# Substitutions in a minibinder against a phage W-HTH DNA-binding domain protein

The target was a W-HTH DNA-binding domain protein from unclassified Caudoviricetes: MTAEDSVISQFIAHEGVELSIVELMSMTCMNRNMVSSSIARIMKGDKLNNLVRTGYGRYTFKPNDDTKIHETAVQRLHRMFNEADSIGLKEIAKELDVHENYVHELISKVRRRHGVKVQRKVIYEVIK

The starting binder had 64 residues: QTFEFDEEGRYVRNASGRVLSWRELLRRARAMAEAVIGDPDSELFDDHVHEKLYSVYEEFRASQ

Co-folded model of the target and the binder:
């Protein structure tokens, strides 16, 4: 049984349940890098229909949920830009569940891949 | 899960006081993700880089 097969088995056995990488490490007796690499290979190879990243190190297998498209962080950020005229860095980080430093990398990719024109503005909000 | 950075958000400090920069964290994470995904322009790449960032971060925080 390959590392990928072990992870696939856990997602199938726990359909609809959000599993963390830490839980998967325990369930499969694999280290963090083996689990995260297995998930990446499963998703790249489309081996589980509708395996969704729901947050940092958290994934859910929902094969019958046709109301949700497989949405990567880049895809979700692109959608957020289409839905709003402006959006804050902290809001992006929270929505994508990524560190603020990494949001800049995602913005750069959305601009390059989709041609989105985005300008960074610094705004001071007075709290009353 | 959060990253705890020192000094203007540029460094991570481990238990022994050693530091690792954000730039080096990112470099290592990208290398790991590229080894698995192959194509850095893949739609999955950034999600996996972010997973590897947490792995590098946690491993460094726990290191001597």
């Amino acid at each position: 049984m390959t590392a990928e097969d072990s992870v696939i088995s856990q997602f199938i056995a726990h359909e609809g349940v959000e599993l963390s990488i830490v839980e998967l490490m325990s369930m499969t007796c694999m280290n963090r890098n083996m689990v995260s690499s297995s998930i990446a290979r499963i998703m790249k190879g489309d081996k589980l229909n509708n395996l969704v990243r729901t947050g940092y190190g958290r994934y859910t297998f929902k094969p019958n949920d046709d109301t949700k498209i497989h949405e990567t962080a880049v895809q979700r950020l692109h959608r957020m830009f289409n839905e709003a005229d402006s959006i804050g860095l902290k809001e992006i980080a929270k929505e994508l569940d990524v560190h603020e430093n990494y949001v800049h990398e995602l913005i750069s990719k959305v601009r390059r891949r989709h041609g989105v024109k985005v300008q960074r503005k610094v705004i001071y909000e007075v709290i009353k | 899960q959060t990253f705890e950075f020192d000094e203007e958000g540029r460094y991570v400090r481990n238990a022994s006081g050693r530091v690792l920069s954000w730039r080096e964290l990112l470099r290592r994470a990208r290398a790991m993700a590229e080894a698995v995904i192959g194509d850095p322009d893949s739609e999955l790449f950034d999600d996996h880089v972010h997973e590897k960032l947490y792995s590098v971060y946690e491993e460094f925080r726990a290191s001597q």

The site was largely helical and rich in basic residues, including target Arg32, Lys44, Arg53, Lys109 and Arg113. Target Tyr56, Tyr59, His99 and Tyr102 offered rings for packing. The binder met this surface with two helices, their connecting loop and its N-terminal region.

Every structure and binding outcome described here was computed rather than measured. Each design was compared with the parent sequence, meaning the best design up to that point.

## Design 1: Leu44Glu, His50Tyr, Lys52Leu

Here Leu44Glu, His50Tyr and Lys52Leu, all in helix 2, greatly raised predicted binding. Glu44 stayed against target Met43, left Lys44 and hydrogen-bonded to His70. Tyr50 kept the histidine's contacts with target Val98, Tyr102 and the His99 backbone, while its larger ring added packing against Tyr56 and His99. Leu52 gave up the lysine's hydrogen bonds to target Asn33, Ser36 and Ser37. No substitution could be credited alone, and all three entered the parent sequence.

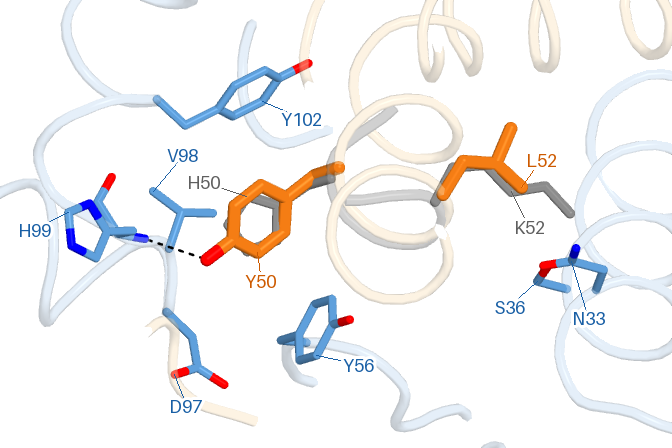
His50Tyr and Lys52Leu, with old side chains in gray, new ones in orange, and target residues including Asn33, Tyr56 and Tyr102 in blue. These views use one predicted model apiece and draw its polar contacts as dashes; only those that persist from model to model count as bonds in the text.

## Design 2: Phe5Ala

Modelling of Phe5Ala indicated impaired binding. This N-terminal phenylalanine had rested against target His99, whereas alanine made no lasting contact, probably because a methyl group could not reach. Phe5 was retained.

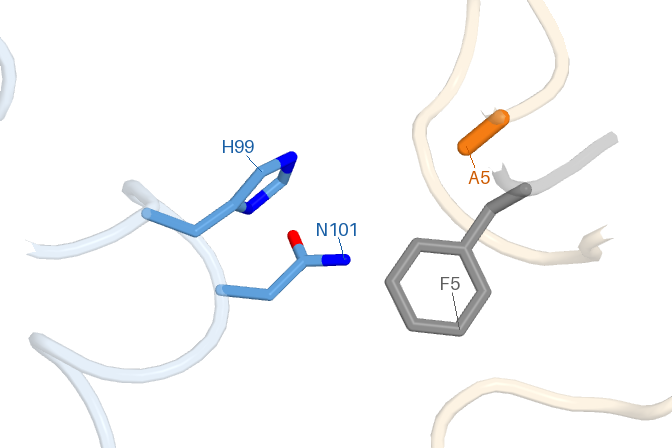
Phe5Ala beside target His99 and Asn101.

## Design 3: Phe3Tyr, Val49Leu, Tyr50Phe

For Phe3Tyr, Val49Leu and Tyr50Phe, the predicted verdict was a much poorer binder. In the parent sequence, Phe3 touched target His99, while Val49 and Tyr50 both met target Tyr102. The substitutions were conservative, yet no reliable complex emerged to explain their effect, and they were discarded.

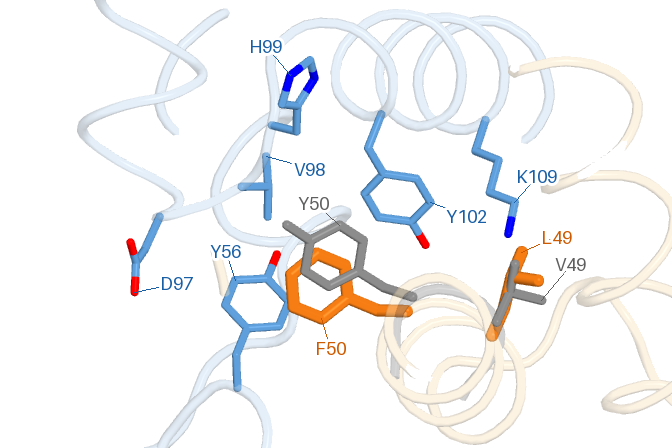
Tyr50Phe and Val49Leu near target Tyr56, Val98, His99 and Tyr102.

## Design 4: Glu51Ala

Here Glu51Ala lowered predicted binding. From helix 2, the glutamate had lain against target Ile21 and Tyr56 and hydrogen-bonded to Tyr59. Alanine only grazed this patch, suggesting that reach and a hydrogen-bond acceptor were useful here. Glu51 stayed.

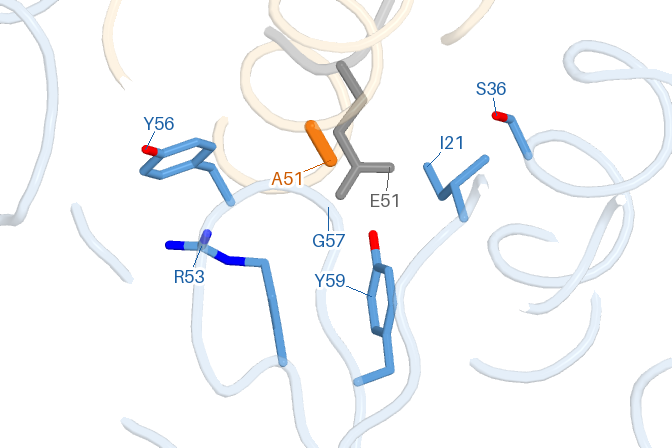
Glu51Ala among target Ile21, Arg53, Tyr56 and Tyr59.

## Design 5: Asp46Glu

Modelling of Asp46Glu indicated improved binding. This helix 2 residue kept its salt bridge to target Lys109, its packing against Val74 and Lys109, and its backbone hydrogen bond to Tyr102. The extra methylene apparently let it reach target Leu106 without sacrificing charge. Nearby, binder Glu43 gained packing against target Val74 and Arg113, although binder Glu44 lost its contacts with target Met43 and His70. Glu46 joined the parent sequence.

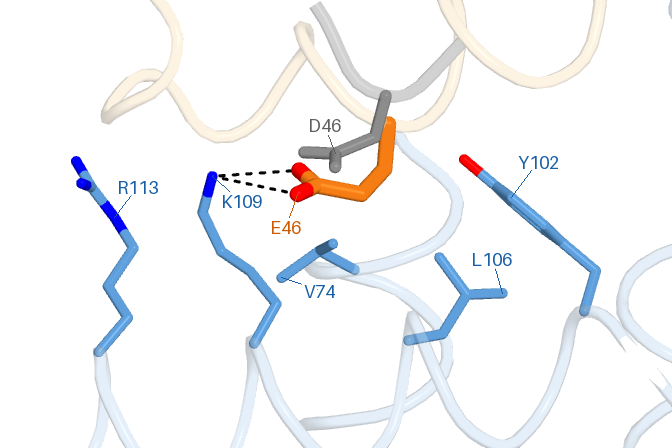
Asp46Glu among target Val74, Tyr102, Leu106 and Lys109.

## Design 6: Met32Ile, Glu44Thr, Glu51Arg

The variant with Met32Ile, Glu44Thr and Glu51Arg was predicted to be a far weaker binder. In helix 1, Ile32 lost the methionine's contact with target Asn33, while binder position 44 remained peripheral. Arg51 lost the glutamate's contacts with target Tyr56, Tyr59 and the Gly57 backbone, and the binder shifted. Repulsion from target Arg53 may have contributed, but the charge reversal was not tested alone. None was kept.

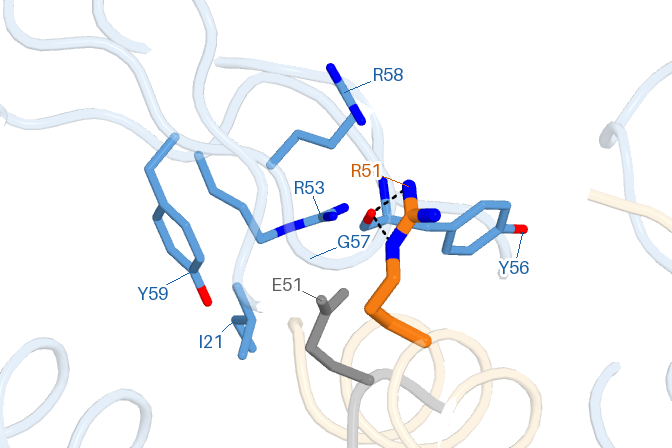
Glu51Arg near target Arg53, Tyr56, Gly57 and Tyr59.

## Design 7: Arg30His, Met32His, Asp47Trp

Here Arg30His, Met32His and Asp47Trp sharply lowered predicted binding. In helix 1, Arg30 had paired with target Glu105, and Met32 had touched target Asn33. In helix 2, Asp47 had formed a salt bridge with target Arg53 and hydrogen bonds to Tyr56 and the Ala73 backbone. A bulky, neutral indole plausibly suited that network poorly, but the variant could not be placed reliably, and the set was dropped.

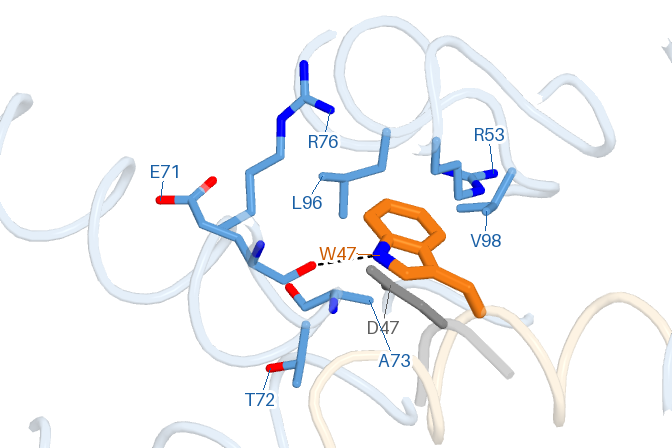
Asp47Trp near target Arg53, Thr72 and Ala73.

## Design 8: Glu51Thr

Modelling of Glu51Thr indicated severely impaired binding, with no dependable complex. Like alanine, threonine was probably too short to replace the glutamate against target Tyr56, Gly57 and Tyr59. Its branched β-carbon is also less suited to a helix. Glu51 was again retained.

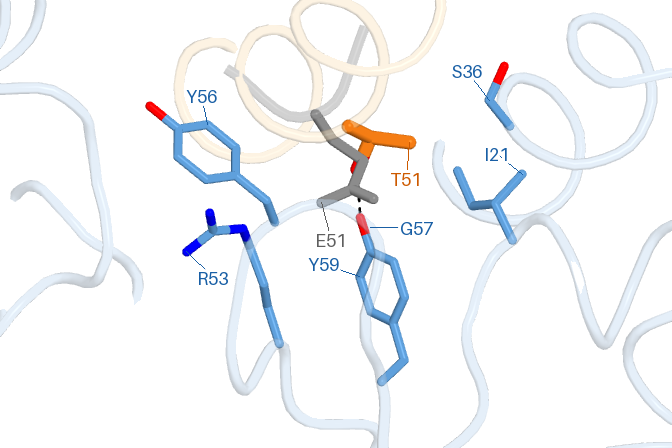
Glu51Thr among target Arg53, Tyr56, Gly57 and Tyr59.

## Design 9: Glu46Val

For Glu46Val, the computed verdict was a much weaker binder. Valine still touched target Leu106 and Lys109 but lost the Lys109 salt bridge and the Val74 contact. Together with Design 5, this suggested that the position needed negative charge as well as reach. Glu46 remained.

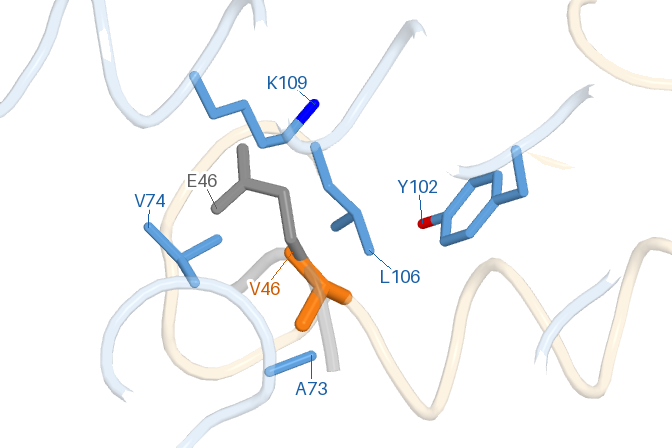
Glu46Val beside target Val74, Leu106 and Lys109.

## Design 10: Phe3Thr

Here Phe3Thr greatly lowered expected binding, and the binder's placement became uncertain. A small polar side chain presumably could not replace the ring against target His99, echoing the result at binder position 5. Phe3 was kept.

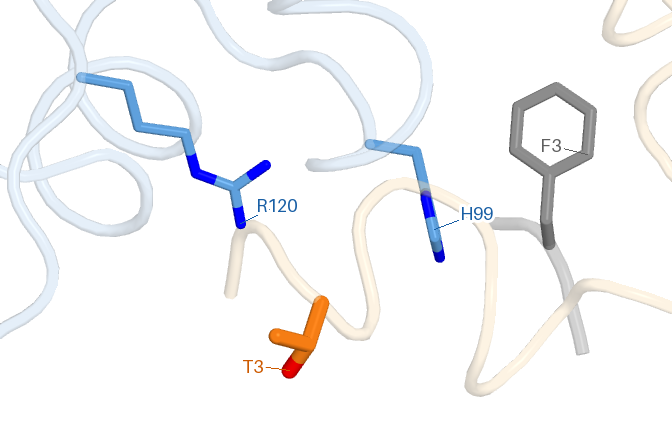
Phe3Thr, superimposed on the parent pose, near target His99 and Arg120.

## Design 11: Leu26Asn, Phe45Pro, Leu53Met

Modelling of Leu26Asn, Phe45Pro and Leu53Met indicated greatly impaired binding. Leu26 in helix 1 had lain against target Tyr102 and Glu105, whereas binder Phe45 and Leu53 only skimmed the surface. Proline lacks a backbone NH and may have disturbed helix 2, and asparagine removed a hydrophobic side chain. No trustworthy structure distinguished these explanations, and all three were discarded.

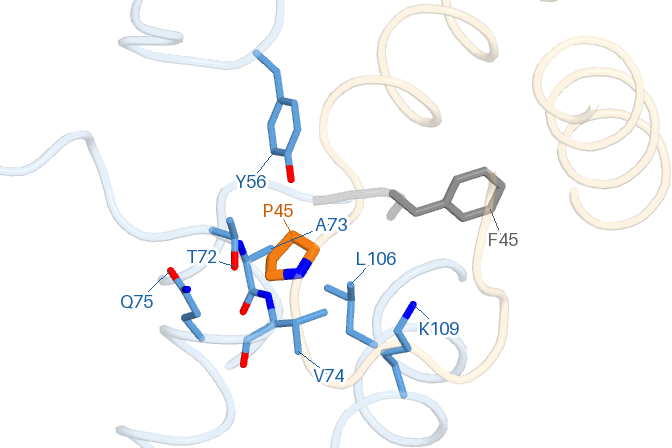
Phe45Pro, superimposed on the parent pose, near target Val74, Leu106 and Lys109.

## Design 12: Glu43Lys

The Glu43Lys variant was predicted to be a far poorer binder. In the connecting loop, Glu43 had formed a salt bridge with target Arg113 and hydrogen bonds to Gln75 and His114. Lysine probably turned attraction into repulsion, although no reliable complex was available to show it. Glu43 stayed.

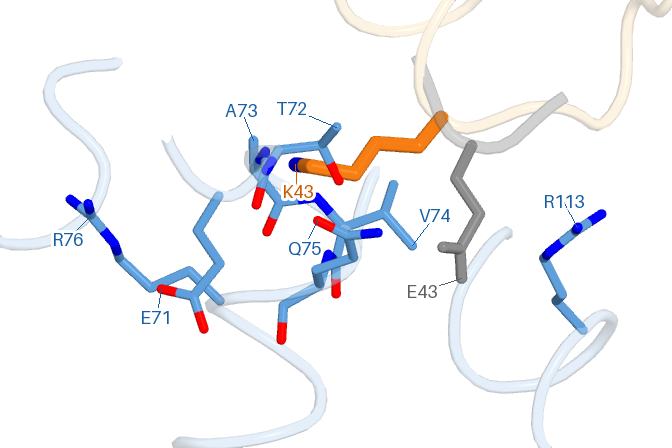
Glu43Lys, superimposed on the parent pose, near target Val74, Gln75 and Arg113.

## Design 13: Leu26Phe, Glu43Gly, Tyr50Glu

Here Leu26Phe, Glu43Gly and Tyr50Glu steeply lowered predicted binding, leaving the complex poorly defined. They enlarged a residue against target Tyr102, removed the acid paired with Arg113, and replaced the ring contacting Tyr56, Val98 and Tyr102 with a charge. Any could have contributed, and none was kept.

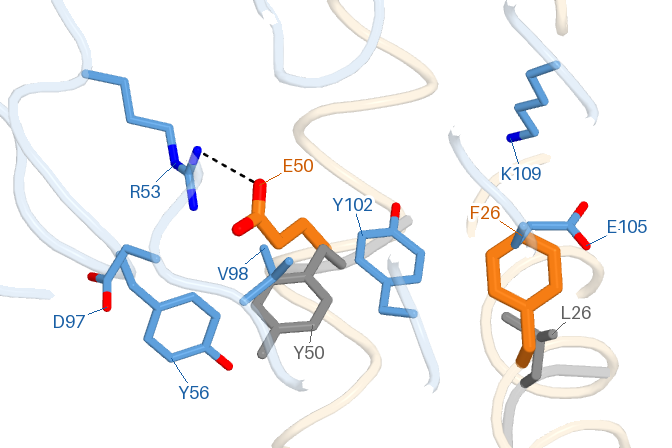
Tyr50Glu and Leu26Phe near target Tyr56, Val98, Tyr102 and Glu105.

## Design 14: Ser55Leu

Modelling of Ser55Leu indicated strongly impaired binding. Both side chains reached target Arg32 from helix 2, but only serine hydrogen-bonded to the backbone and side chain of target Asn33. This polar patch appeared to prefer a small hydroxyl to hydrophobic bulk. Ser55 remained.

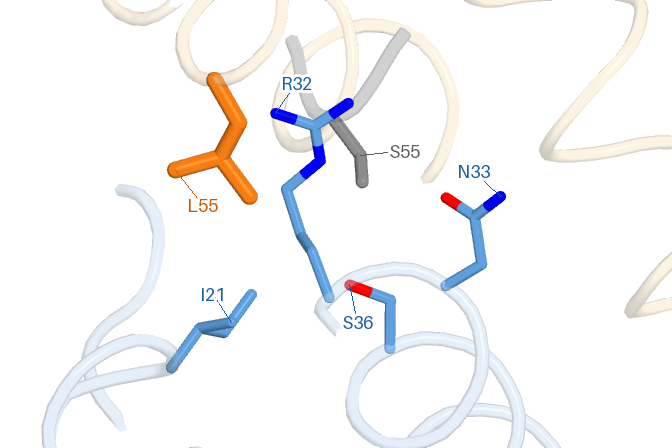
Ser55Leu beside target Arg32, Asn33 and Ser36.

## Design 15: Ile37Leu

For Ile37Leu, the predicted verdict was an improved binder. Near the end of helix 1, leucine preserved the packing against target Ala40 and Lys44, and its backbone recovered a hydrogen bond to Lys44 seen in the starting design. In the adjoining loop, Asp41 gained a salt bridge to target Lys109, and the Ser42 backbone switched from target Lys109 to Arg113, although binder Glu43 lost some contacts. Moving the branch away from the backbone may have let this region settle better. Leu37 joined the parent sequence.

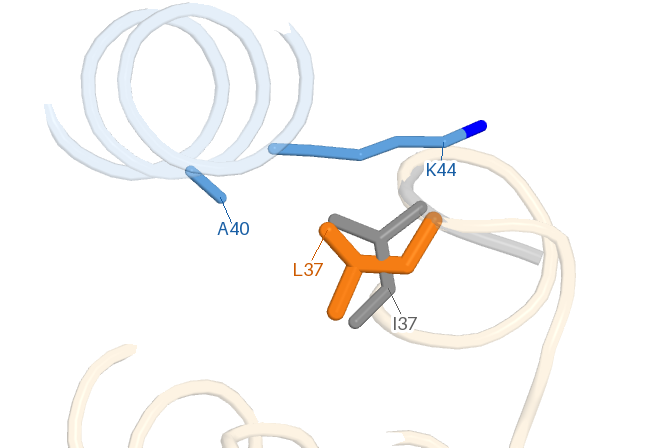
Ile37Leu beside target Ala40 and Lys44.

## Design 16: Ser42Gln

Here Ser42Gln greatly lowered computed binding. Glutamine merely brushed target Lys44 and Arg113, and the backbone hydrogen bond to Arg113 disappeared, as did the salt bridge from binder Asp41 to target Lys109. The small serine may have supported a loop shape that allowed both. Ser42 was retained.

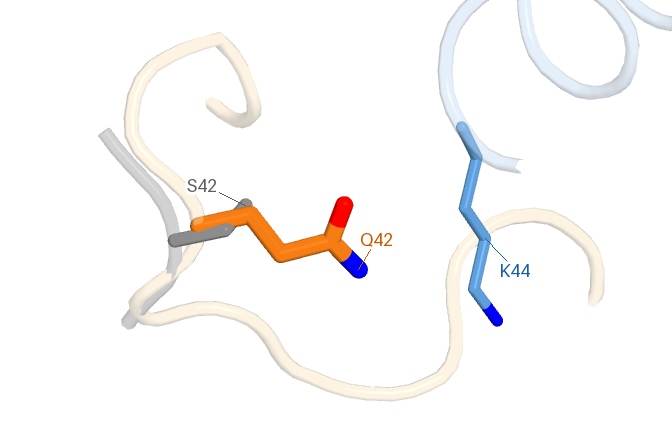
Ser42Gln near target Lys44.

## Design 17: Gly9Ile, Trp22Ile, Arg30Lys

Modelling of Gly9Ile, Trp22Ile and Arg30Lys indicated severely impaired binding. The backbone of loop residue Gly9 had hydrogen-bonded to target Asn101, and Trp22 in helix 1 had covered target Asn101 and Tyr102. Binder Arg30 by now scarcely reached target Glu105. Crowding at position 9 or loss of the indole could have been responsible, but no convincing complex emerged. The set was dropped.

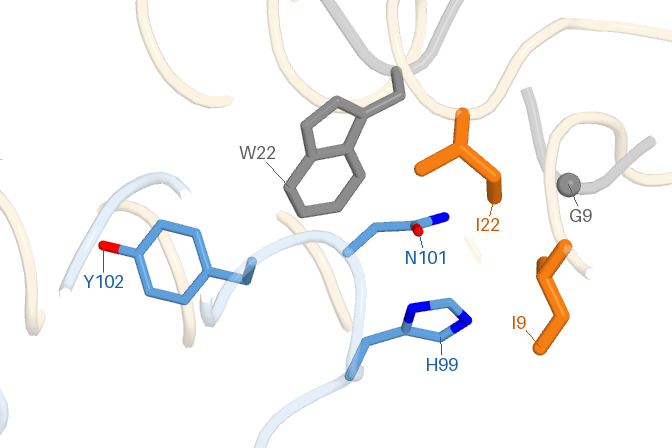
Trp22Ile and Gly9Ile near target His99, Asn101 and Tyr102.

## The resulting binder

Design 15 was the best overall, carrying Ile37Leu, Leu44Glu, Asp46Glu, His50Tyr and Lys52Leu. It was predicted to bind far better than the starting design, with a confidently modelled interface.

Its sequence was: QTFEFDEEGRYVRNASGRVLSWRELLRRARAMAEAVLGDPDSEEFEDHVYELLYSVYEEFRASQ

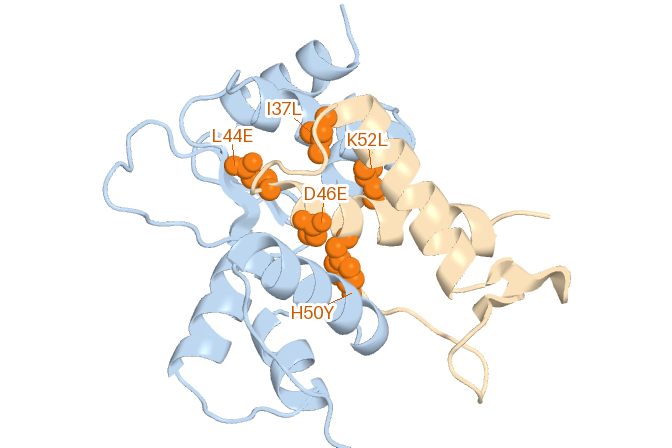
The final complex, with the target in pale blue, the binder in pale orange, and side chains that differ from the start as orange spheres.

## What the target wanted

The predictions favored acids facing the target's basic residues: binder Glu43 against Arg113, Asp41 and Glu46 against Lys109, and Asp47 and Glu51 against Arg53. At positions 46 and 51, glutamate appeared to supply both charge and reach.

They also favored packing around target His99 and Tyr102. Single substitutions supported aromatic rings at binder positions 3 and 5, whereas the case for Trp22, Leu26 and Tyr50 rested on contacts and combined substitutions. Elsewhere in the binder, leucine was preferred to isoleucine at 37, and a small serine suited 42 and 55.

The changes to avoid, by these predictions, were reversing or removing the interface acids, stripping the rings from target His99, placing short β-branched residues at 46 or 51, and adding bulk at 42 or 55.